Edits to a minibinder against late competence development protein ComFB

Target, ComFB: MVTLKNYMEEVVFNLIDSVLNDIDMCKCELCIKDIAALALNSLPPKYIVSEKGELYSKVNSLRSQFEVDVISAITKAAVLVKKTPRHK

Starting binder: QSELELYKLLKKVIFKRMIRKFRRFREELRENGGDLEELIKEFSEYMKEYMEAFRYLNRKLIEEKKKQQ

In silico complex, binder last:
Amino acid sequence: MVTLKNYMEEVVFNLIDSVLNDIDMCKCELCIKDIAALALNSLPPKYIVSEKGELYSKVNSLRSQFEVDVISAITKAAVLVKKTPRHK
Amino acid sequence: QSELELYKLLKKVIFKRMIRKFRRFREELRENGGDLEELIKEFSEYMKEYMEAFRYLNRKLIEEKKKQQ
Repeated sequence: MVTLKNYMEEVVFNLIDSVLNDIDMCKCELCIKDIAALALNSLPPKYIVSEKGELYSKVNSLRSQFEVDVISAITKAAVLVKKTPRHK
Repeated sequence: QSELELYKLLKKVIFKRMIRKFRRFREELRENGGDLEELIKEFSEYMKEYMEAFRYLNRKLIEEKKKQQ
């Protein structure tokens, strides 16, 4: 099966828990998804067409080149969500 | 100022992540059967990115402090 995916989604969701572990804020599902959405919208998309299984290898080989940029996007998004949470 | 506090937070987050990576690297060195040369090369490339981020953030912190004068 051939799939089209934004590789940046995998990177953000793989990093978001560890980044938020260092920030004192609400970590409910809505807040996490708000953070992920803001971070993804601020990052260049990396669409990849891949067969099942190949994506994991490609994600690992490219992640080290922009990990800091993704961490920065998540942190900036977390600050915004912390100020105006939507959960209730 | 919120920009100054953001750069301080980013520096803290990135530093803690660098420490976690260094701890994992030490654990991999203790294991028998790894390719030591390849492991050192990969870790060195990884640390270059973090060092560049620290240089950038330090420069931004200096710039933000000048704006407050």

All structures and outcomes below were computed by a predictive model, and none was measured.

(1) The first candidate carried p.Val13Lys + p.Ile14Asn, in helix 1 of the binder. The starting design, which served as the template, could not be placed reliably on the target, so neither old residue had known contacts. The candidate underperformed in silico and was also left unplaced. Losing two neighbouring hydrophobic side chains may have removed surface useful for packing, but no contacts were available to show this.

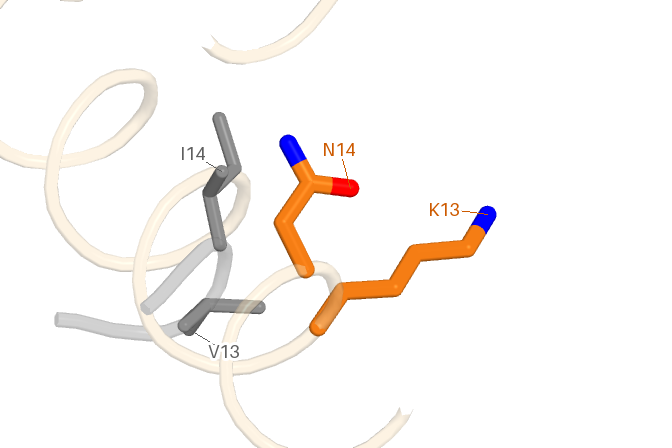
The edits p.Val13Lys + p.Ile14Asn, with the old binder laid onto the new pose and no target residue near enough to draw; close-ups show old side chains in gray, new ones in orange and target residues in blue. Each close-up shows one of several predicted models, with close polar atoms joined by dashes; only those that persist from model to model count as bonds in the text.

(2) Next, p.Lys16Gly + p.Glu49Asn removed one charge from each binder helix, at positions without established partners. The predicted effect was neutral. The binding geometry remained uncertain, and the starting design stayed as the template.

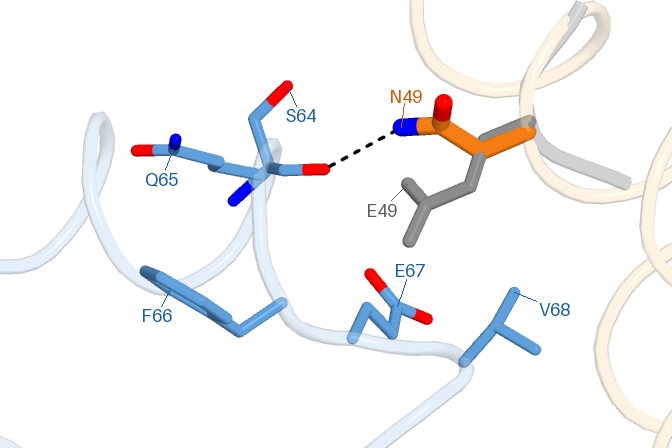
The edit p.Glu49Asn, with target Ser64, Gln65, Phe66, Glu67 and Val68.

(3) In p.Val13Ile + p.Lys16Asn, helix 1 received a slightly larger hydrophobic residue and lost a positive charge, again where no contacts could be assigned. The candidate was about as likely to bind as the template, by the model. No dependable pose emerged, and neither edit was kept.

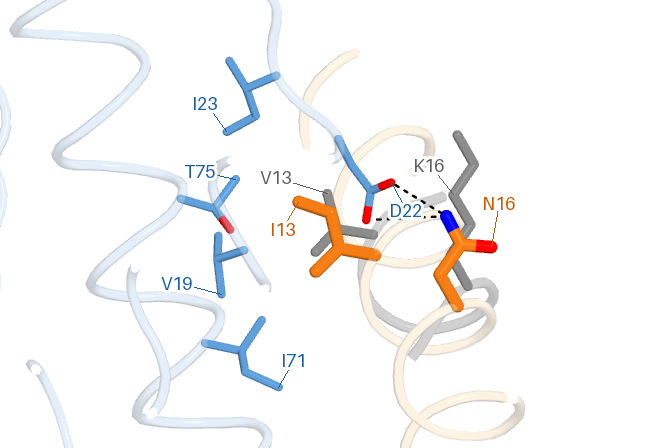
The edits p.Val13Ile + p.Lys16Asn, with target Val19, Asp22, Ile23, Ile71 and Thr75.

(4) The pair p.Lys21Glu + p.Ala53Ile reversed a charge in helix 1 and enlarged a small side chain in helix 2. Neither old residue had a defined place against the target. The result was a poorer predicted binder, still without a trustworthy pose. The charge reversal or the added bulk could have been responsible, and both were discarded.

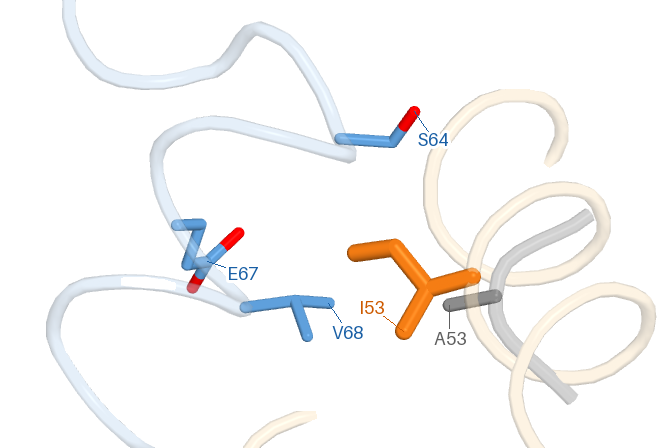
The edit p.Ala53Ile, with target Ser64, Glu67 and Val68 and the old binder laid onto the new pose.

(5) With p.Val13Leu + p.Tyr50Gly, a conservative exchange in helix 1 accompanied the removal of an aromatic ring from helix 2, both at sites with unknown partners. The predicted effect was negative, and the pose stayed unresolved. Glycine offers no side chain for packing and tends to destabilize helices, which made it a plausible but unproven cause.

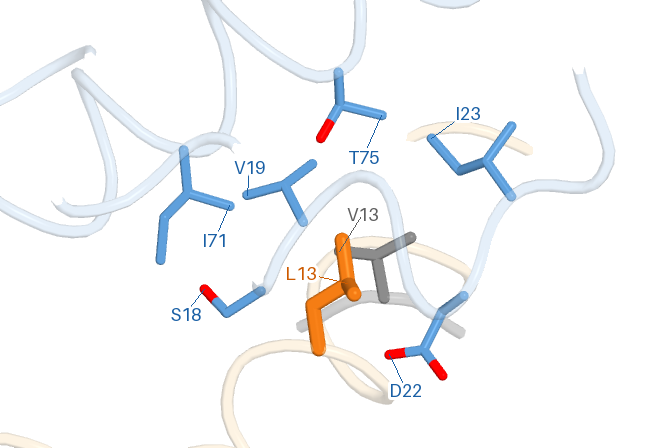
The edit p.Val13Leu, with target Ser18, Val19, Asp22, Ile23, Ile71 and Thr75.

(6) The edits p.Arg17Tyr + p.Tyr50Phe put an aromatic ring into helix 1 and took a hydroxyl off helix 2. The old residues had no assignable contacts. This candidate outperformed the starting design in silico and became the template. It adopted a credible pose, in which binder Tyr17 lay against target Leu15, Glu67 and Ile71 and formed a hydrogen bond with Glu67, while binder Phe50 rested on target Val68. Tyrosine seemed suited to a site with hydrophobic residues beside a carboxylate, and phenylalanine to the nonpolar valine. Their separate contributions were unknown.

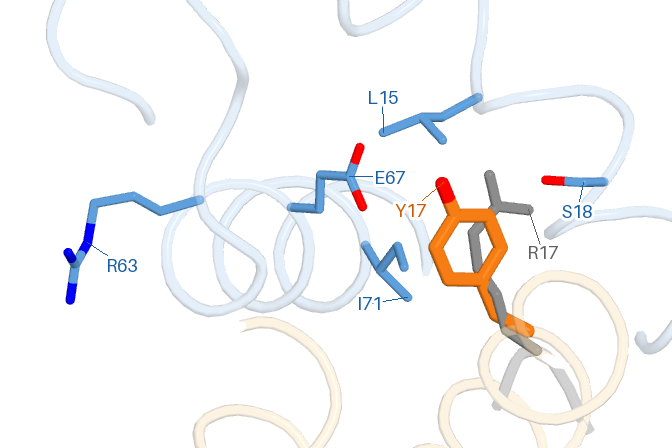
The edit p.Arg17Tyr, with target Leu15, Ser18, Arg63, Glu67 and Ile71.

(7) This candidate combined p.Leu10Ile + p.Glu49Val. In helix 1, binder Leu10 had touched target Ser72 and Thr75, and in helix 2, Glu49 had lain against target Ser64 and Gln65. The new sequence was more likely to bind, by the model, and both edits were carried forward. Ile10 kept the leucine's partners and added target Lys76, and Val49 met target Val68. Binder Val13 and Ile14 also came to rest on target Ile71. The gain probably reflected more continuous hydrophobic packing along the target helix, though it could not be assigned to one edit.

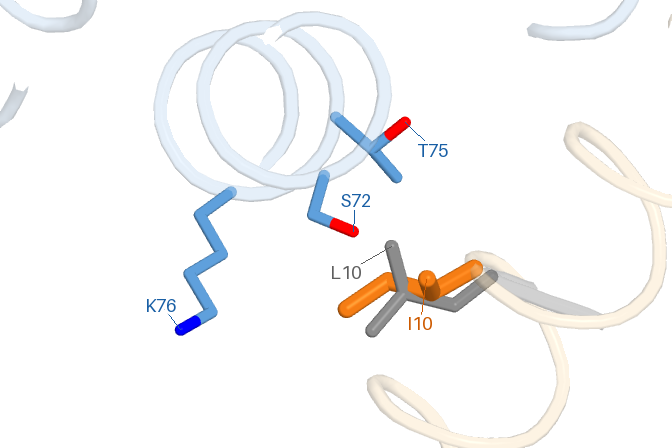
The edit p.Leu10Ile, with target Ser72, Thr75 and Lys76.

(8) Two adjacent helix 1 residues changed in p.Arg20Lys + p.Lys21Phe. Binder Arg20 had formed a salt bridge with target Asp22, whereas Lys21 had only grazed target Glu67. The predicted effect was strongly negative, and the model could no longer place the binder with confidence. Lysine kept the charge at position 20 but may have lacked the reach and paired hydrogen bonds of arginine. Alternatively, replacing a positive charge near Glu67 with a bulky ring may have been costly. The template was retained.

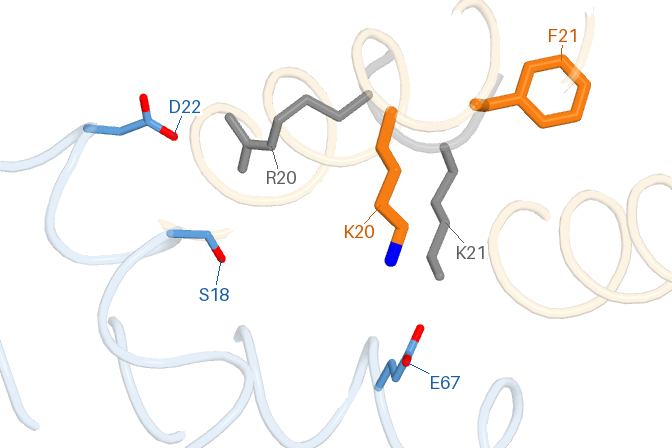
The edits p.Arg20Lys + p.Lys21Phe, with target Ser18, Asp22 and Glu67 and the candidate laid onto the template's pose.

(9) The pair p.Leu9Thr + p.Tyr17Lys also lay in helix 1. Binder Leu9 had packed against target Ile23 and Thr75, and Tyr17 had covered target Leu15, Glu67 and Ile71, with a hydrogen bond to Glu67. A much poorer predicted binder resulted, with no reliable pose. Lysine could in principle pair with the glutamate, but it lacks a ring to cover the hydrophobic neighbours, and threonine is shorter and more polar than leucine. Either loss could have explained the outcome.

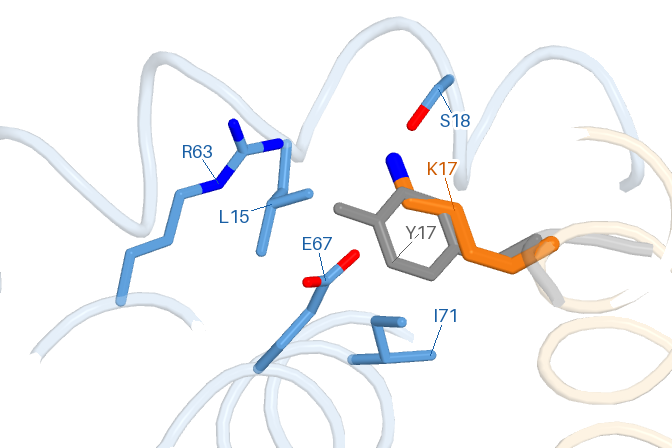
The edit p.Tyr17Lys, with target Leu15, Ser18, Arg63, Glu67 and Ile71.

(10) In p.Lys21Leu + p.Tyr46Gln, the binder lysine had made marginal contact with target Glu67. Tyr46, in helix 2, had lain against target Ser64 and Glu67 and hydrogen-bonded to the latter. The candidate was less likely to bind, by the model, and was set aside. Leu21 remained at the fringe of Glu67, while Gln46 only brushed Ser64. Loss of the tyrosine's packing and hydrogen bond was the likelier reason, although the lost lysine charge may have contributed.

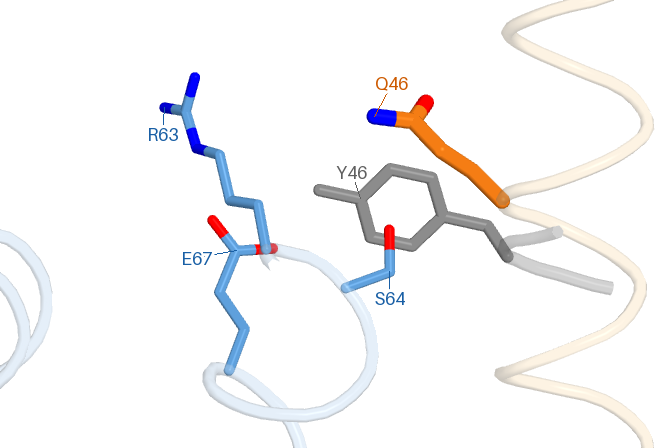
The edit p.Tyr46Gln, with target Arg63, Ser64 and Glu67.

(11) The edits p.Lys12Tyr + p.Phe43Lys affected a helix 1 lysine that lightly touched target Asp22 and a helix 2 phenylalanine with no consistent target partner. The predicted effect was positive, and this candidate became the template. Tyr12 made similarly slight contact with Asp22, and Lys43 had no regular partner either, but binder Val13 now reached target Ile23. The contacts at the edited sites did not explain the gain, which may have come from a small shift in how the helices sat.

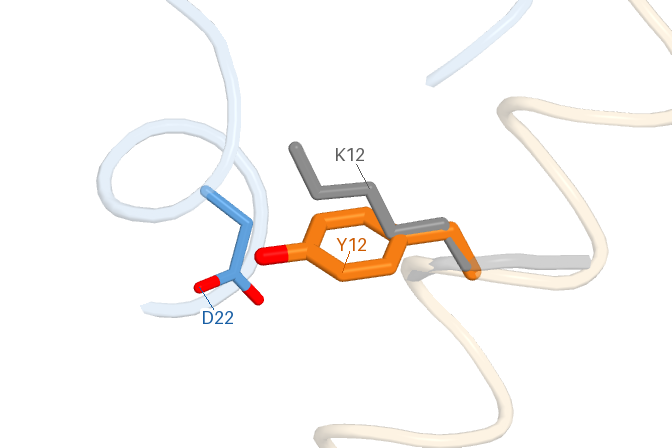
The edit p.Lys12Tyr, with target Asp22.

(12) Next came p.Arg26Glu + p.Tyr46Phe. Binder Arg26, in helix 1, had made no lasting target contact, while Tyr46 had touched target Ser64 and Glu67 and donated a hydrogen bond to Glu67. The candidate underperformed by a wide margin in silico. Glu26 likewise had no stable partner, and Phe46 kept Ser64 but lost Glu67. A new salt bridge from binder Lys21 to Glu67 did not compensate. The missing hydroxyl was the natural suspect, though an indirect effect of the charge reversal could not be excluded.

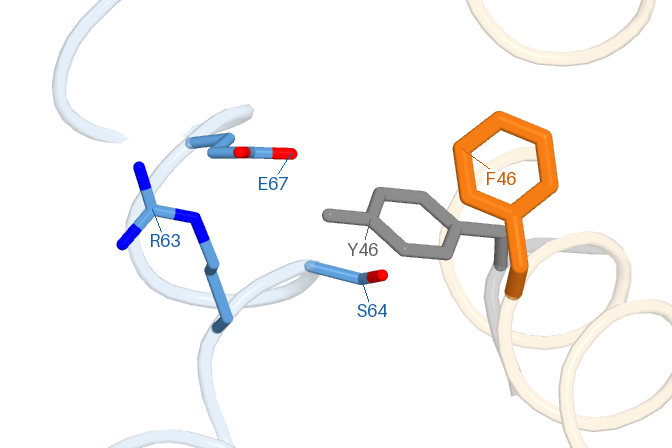
The edit p.Tyr46Phe, with target Arg63, Ser64 and Glu67.

(13) Both residues changed by p.Lys48Arg + p.Leu57Tyr sat in helix 2, and neither had regularly touched the target. The candidate performed on a par with the template in silico and was not adopted. Arg48 found no steady partner, while Tyr57 formed a hydrogen bond with target Ser72. A bond at the edge of an interface competes with water, which may be why this one brought no evident benefit.

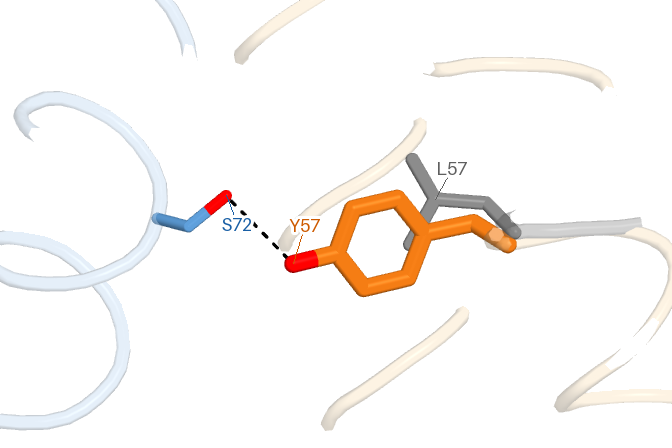
The edit p.Leu57Tyr, with target Ser72.

(14) With p.Ile10Val + p.Tyr17Gly, two helix 1 side chains were cut back. Binder Ile10 had contacted target Ser72, Thr75 and Lys76, and Tyr17 had spanned target Leu15, Glu67 and Ile71, hydrogen-bonding to Glu67. By the model, the candidate was far less likely to bind, and its pose became uncertain. Removal of the whole tyrosine side chain probably outweighed the loss of one carbon at position 10. This agreed with candidate 9, although both carried a second edit.

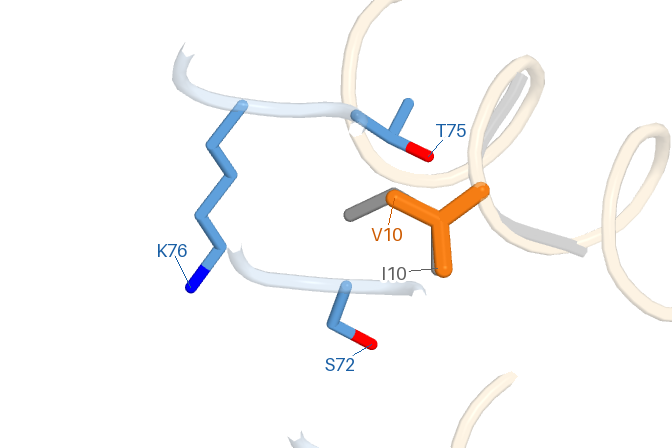
The edit p.Ile10Val, with target Ser72, Thr75 and Lys76.

(15) The pair p.Leu9Val + p.Glu45Asp shortened one side chain in each helix. Binder Leu9 had bridged target Ile23 and Thr75, and Glu45 had just reached target Ser64. The candidate was a poorer predicted binder and was dropped. Val9 kept only Thr75, and Asp45 remained in slight contact with Ser64. Binder Val13 lost target Ile71, while binder Leu6 and Tyr12 settled against target Val79 and Asp22, respectively. As in candidate 9, a shorter residue at position 9 may have failed to fill the space, here apparently shifting helix 1.

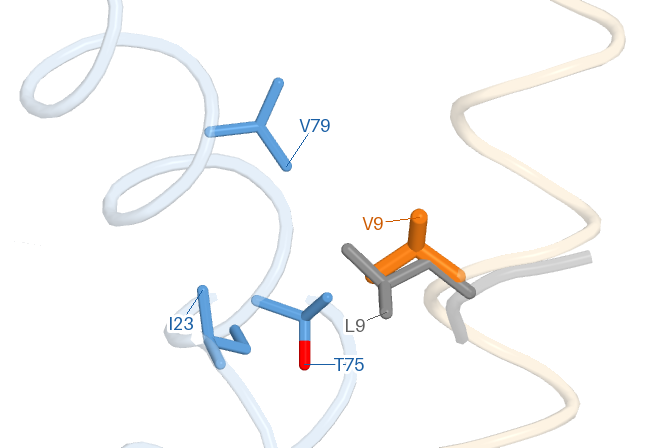
The edit p.Leu9Val, with target Ile23, Thr75 and Val79.

(16) In p.Ser2Ala + p.Tyr46Phe, binder Ser2, at the start of helix 1, had skimmed target Lys83. Tyr46 had packed against target Ser64 and Glu67, with its hydrogen bond to Glu67. The predicted effect was negative and large. Neither Ala2 nor Phe46 held a consistent target contact, and binder Lys21 again formed a salt bridge with Glu67. Two large declines with Phe46, each beside a different peripheral edit, strongly suggested that the tyrosine hydroxyl mattered.

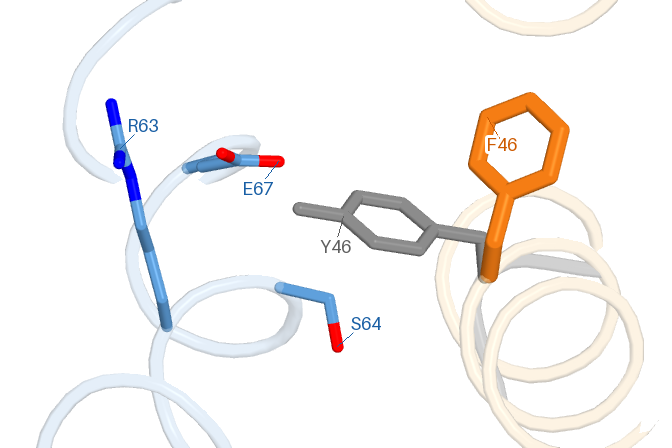
The edit p.Tyr46Phe, with target Arg63, Ser64 and Glu67.

Candidate 11 was the best design overall. It carried p.Leu10Ile + p.Lys12Tyr + p.Arg17Tyr + p.Phe43Lys + p.Glu49Val + p.Tyr50Phe and was a far better predicted binder than the starting design, with a confidently modelled interface.

Final binder: QSELELYKLIKYVIFKYMIRKFRRFREELRENGGDLEELIKEKSEYMKVFMEAFRYLNRKLIEEKKKQQ

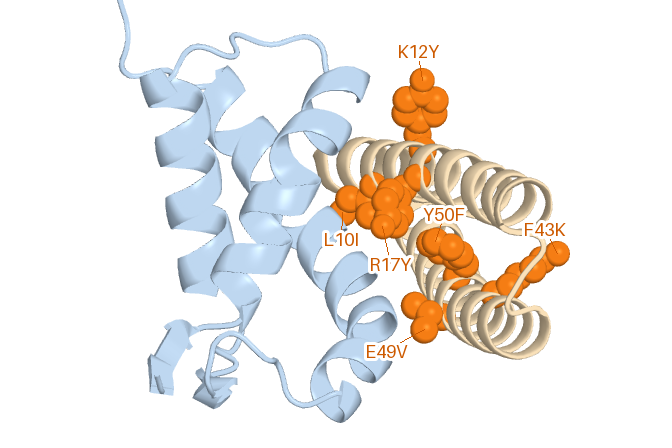
The final complex, with the target in pale blue, the binder in pale orange and side chains that differ from the start as orange spheres.

The predictions favored a two-helix binder with a hydrophobic face and a few well-placed polar groups. On helix 1, this meant aliphatic side chains: Leu6 against target Lys76, Leu9 across Ile23 and Thr75, Ile10 along Ser72, Thr75 and Lys76, Val13 among Val19, Ile23 and Ile71, and Ile14 on Ile71. On helix 2, nonpolar Val49, Phe50 and Ala53 surrounded target Val68, with Val49 also touching Ser64 and Gln65. The clearest preference was for tyrosines at binder positions 17 and 46, each combining ring packing with a hydrogen bond to target Glu67. At target Asp22, binder Arg20 supplied a salt bridge and Lys16 added packing.

Since all edits came in pairs, the cautions for single positions remained inferences. The predictions argued against replacing either tyrosine, even with phenylalanine at position 46, against shortening Leu9, and against changing the basic pair Arg20 and Lys21. They favored preserving the close hydrophobic fit and both hydrogen bonds to target Glu67 over adding polar contacts at the rim.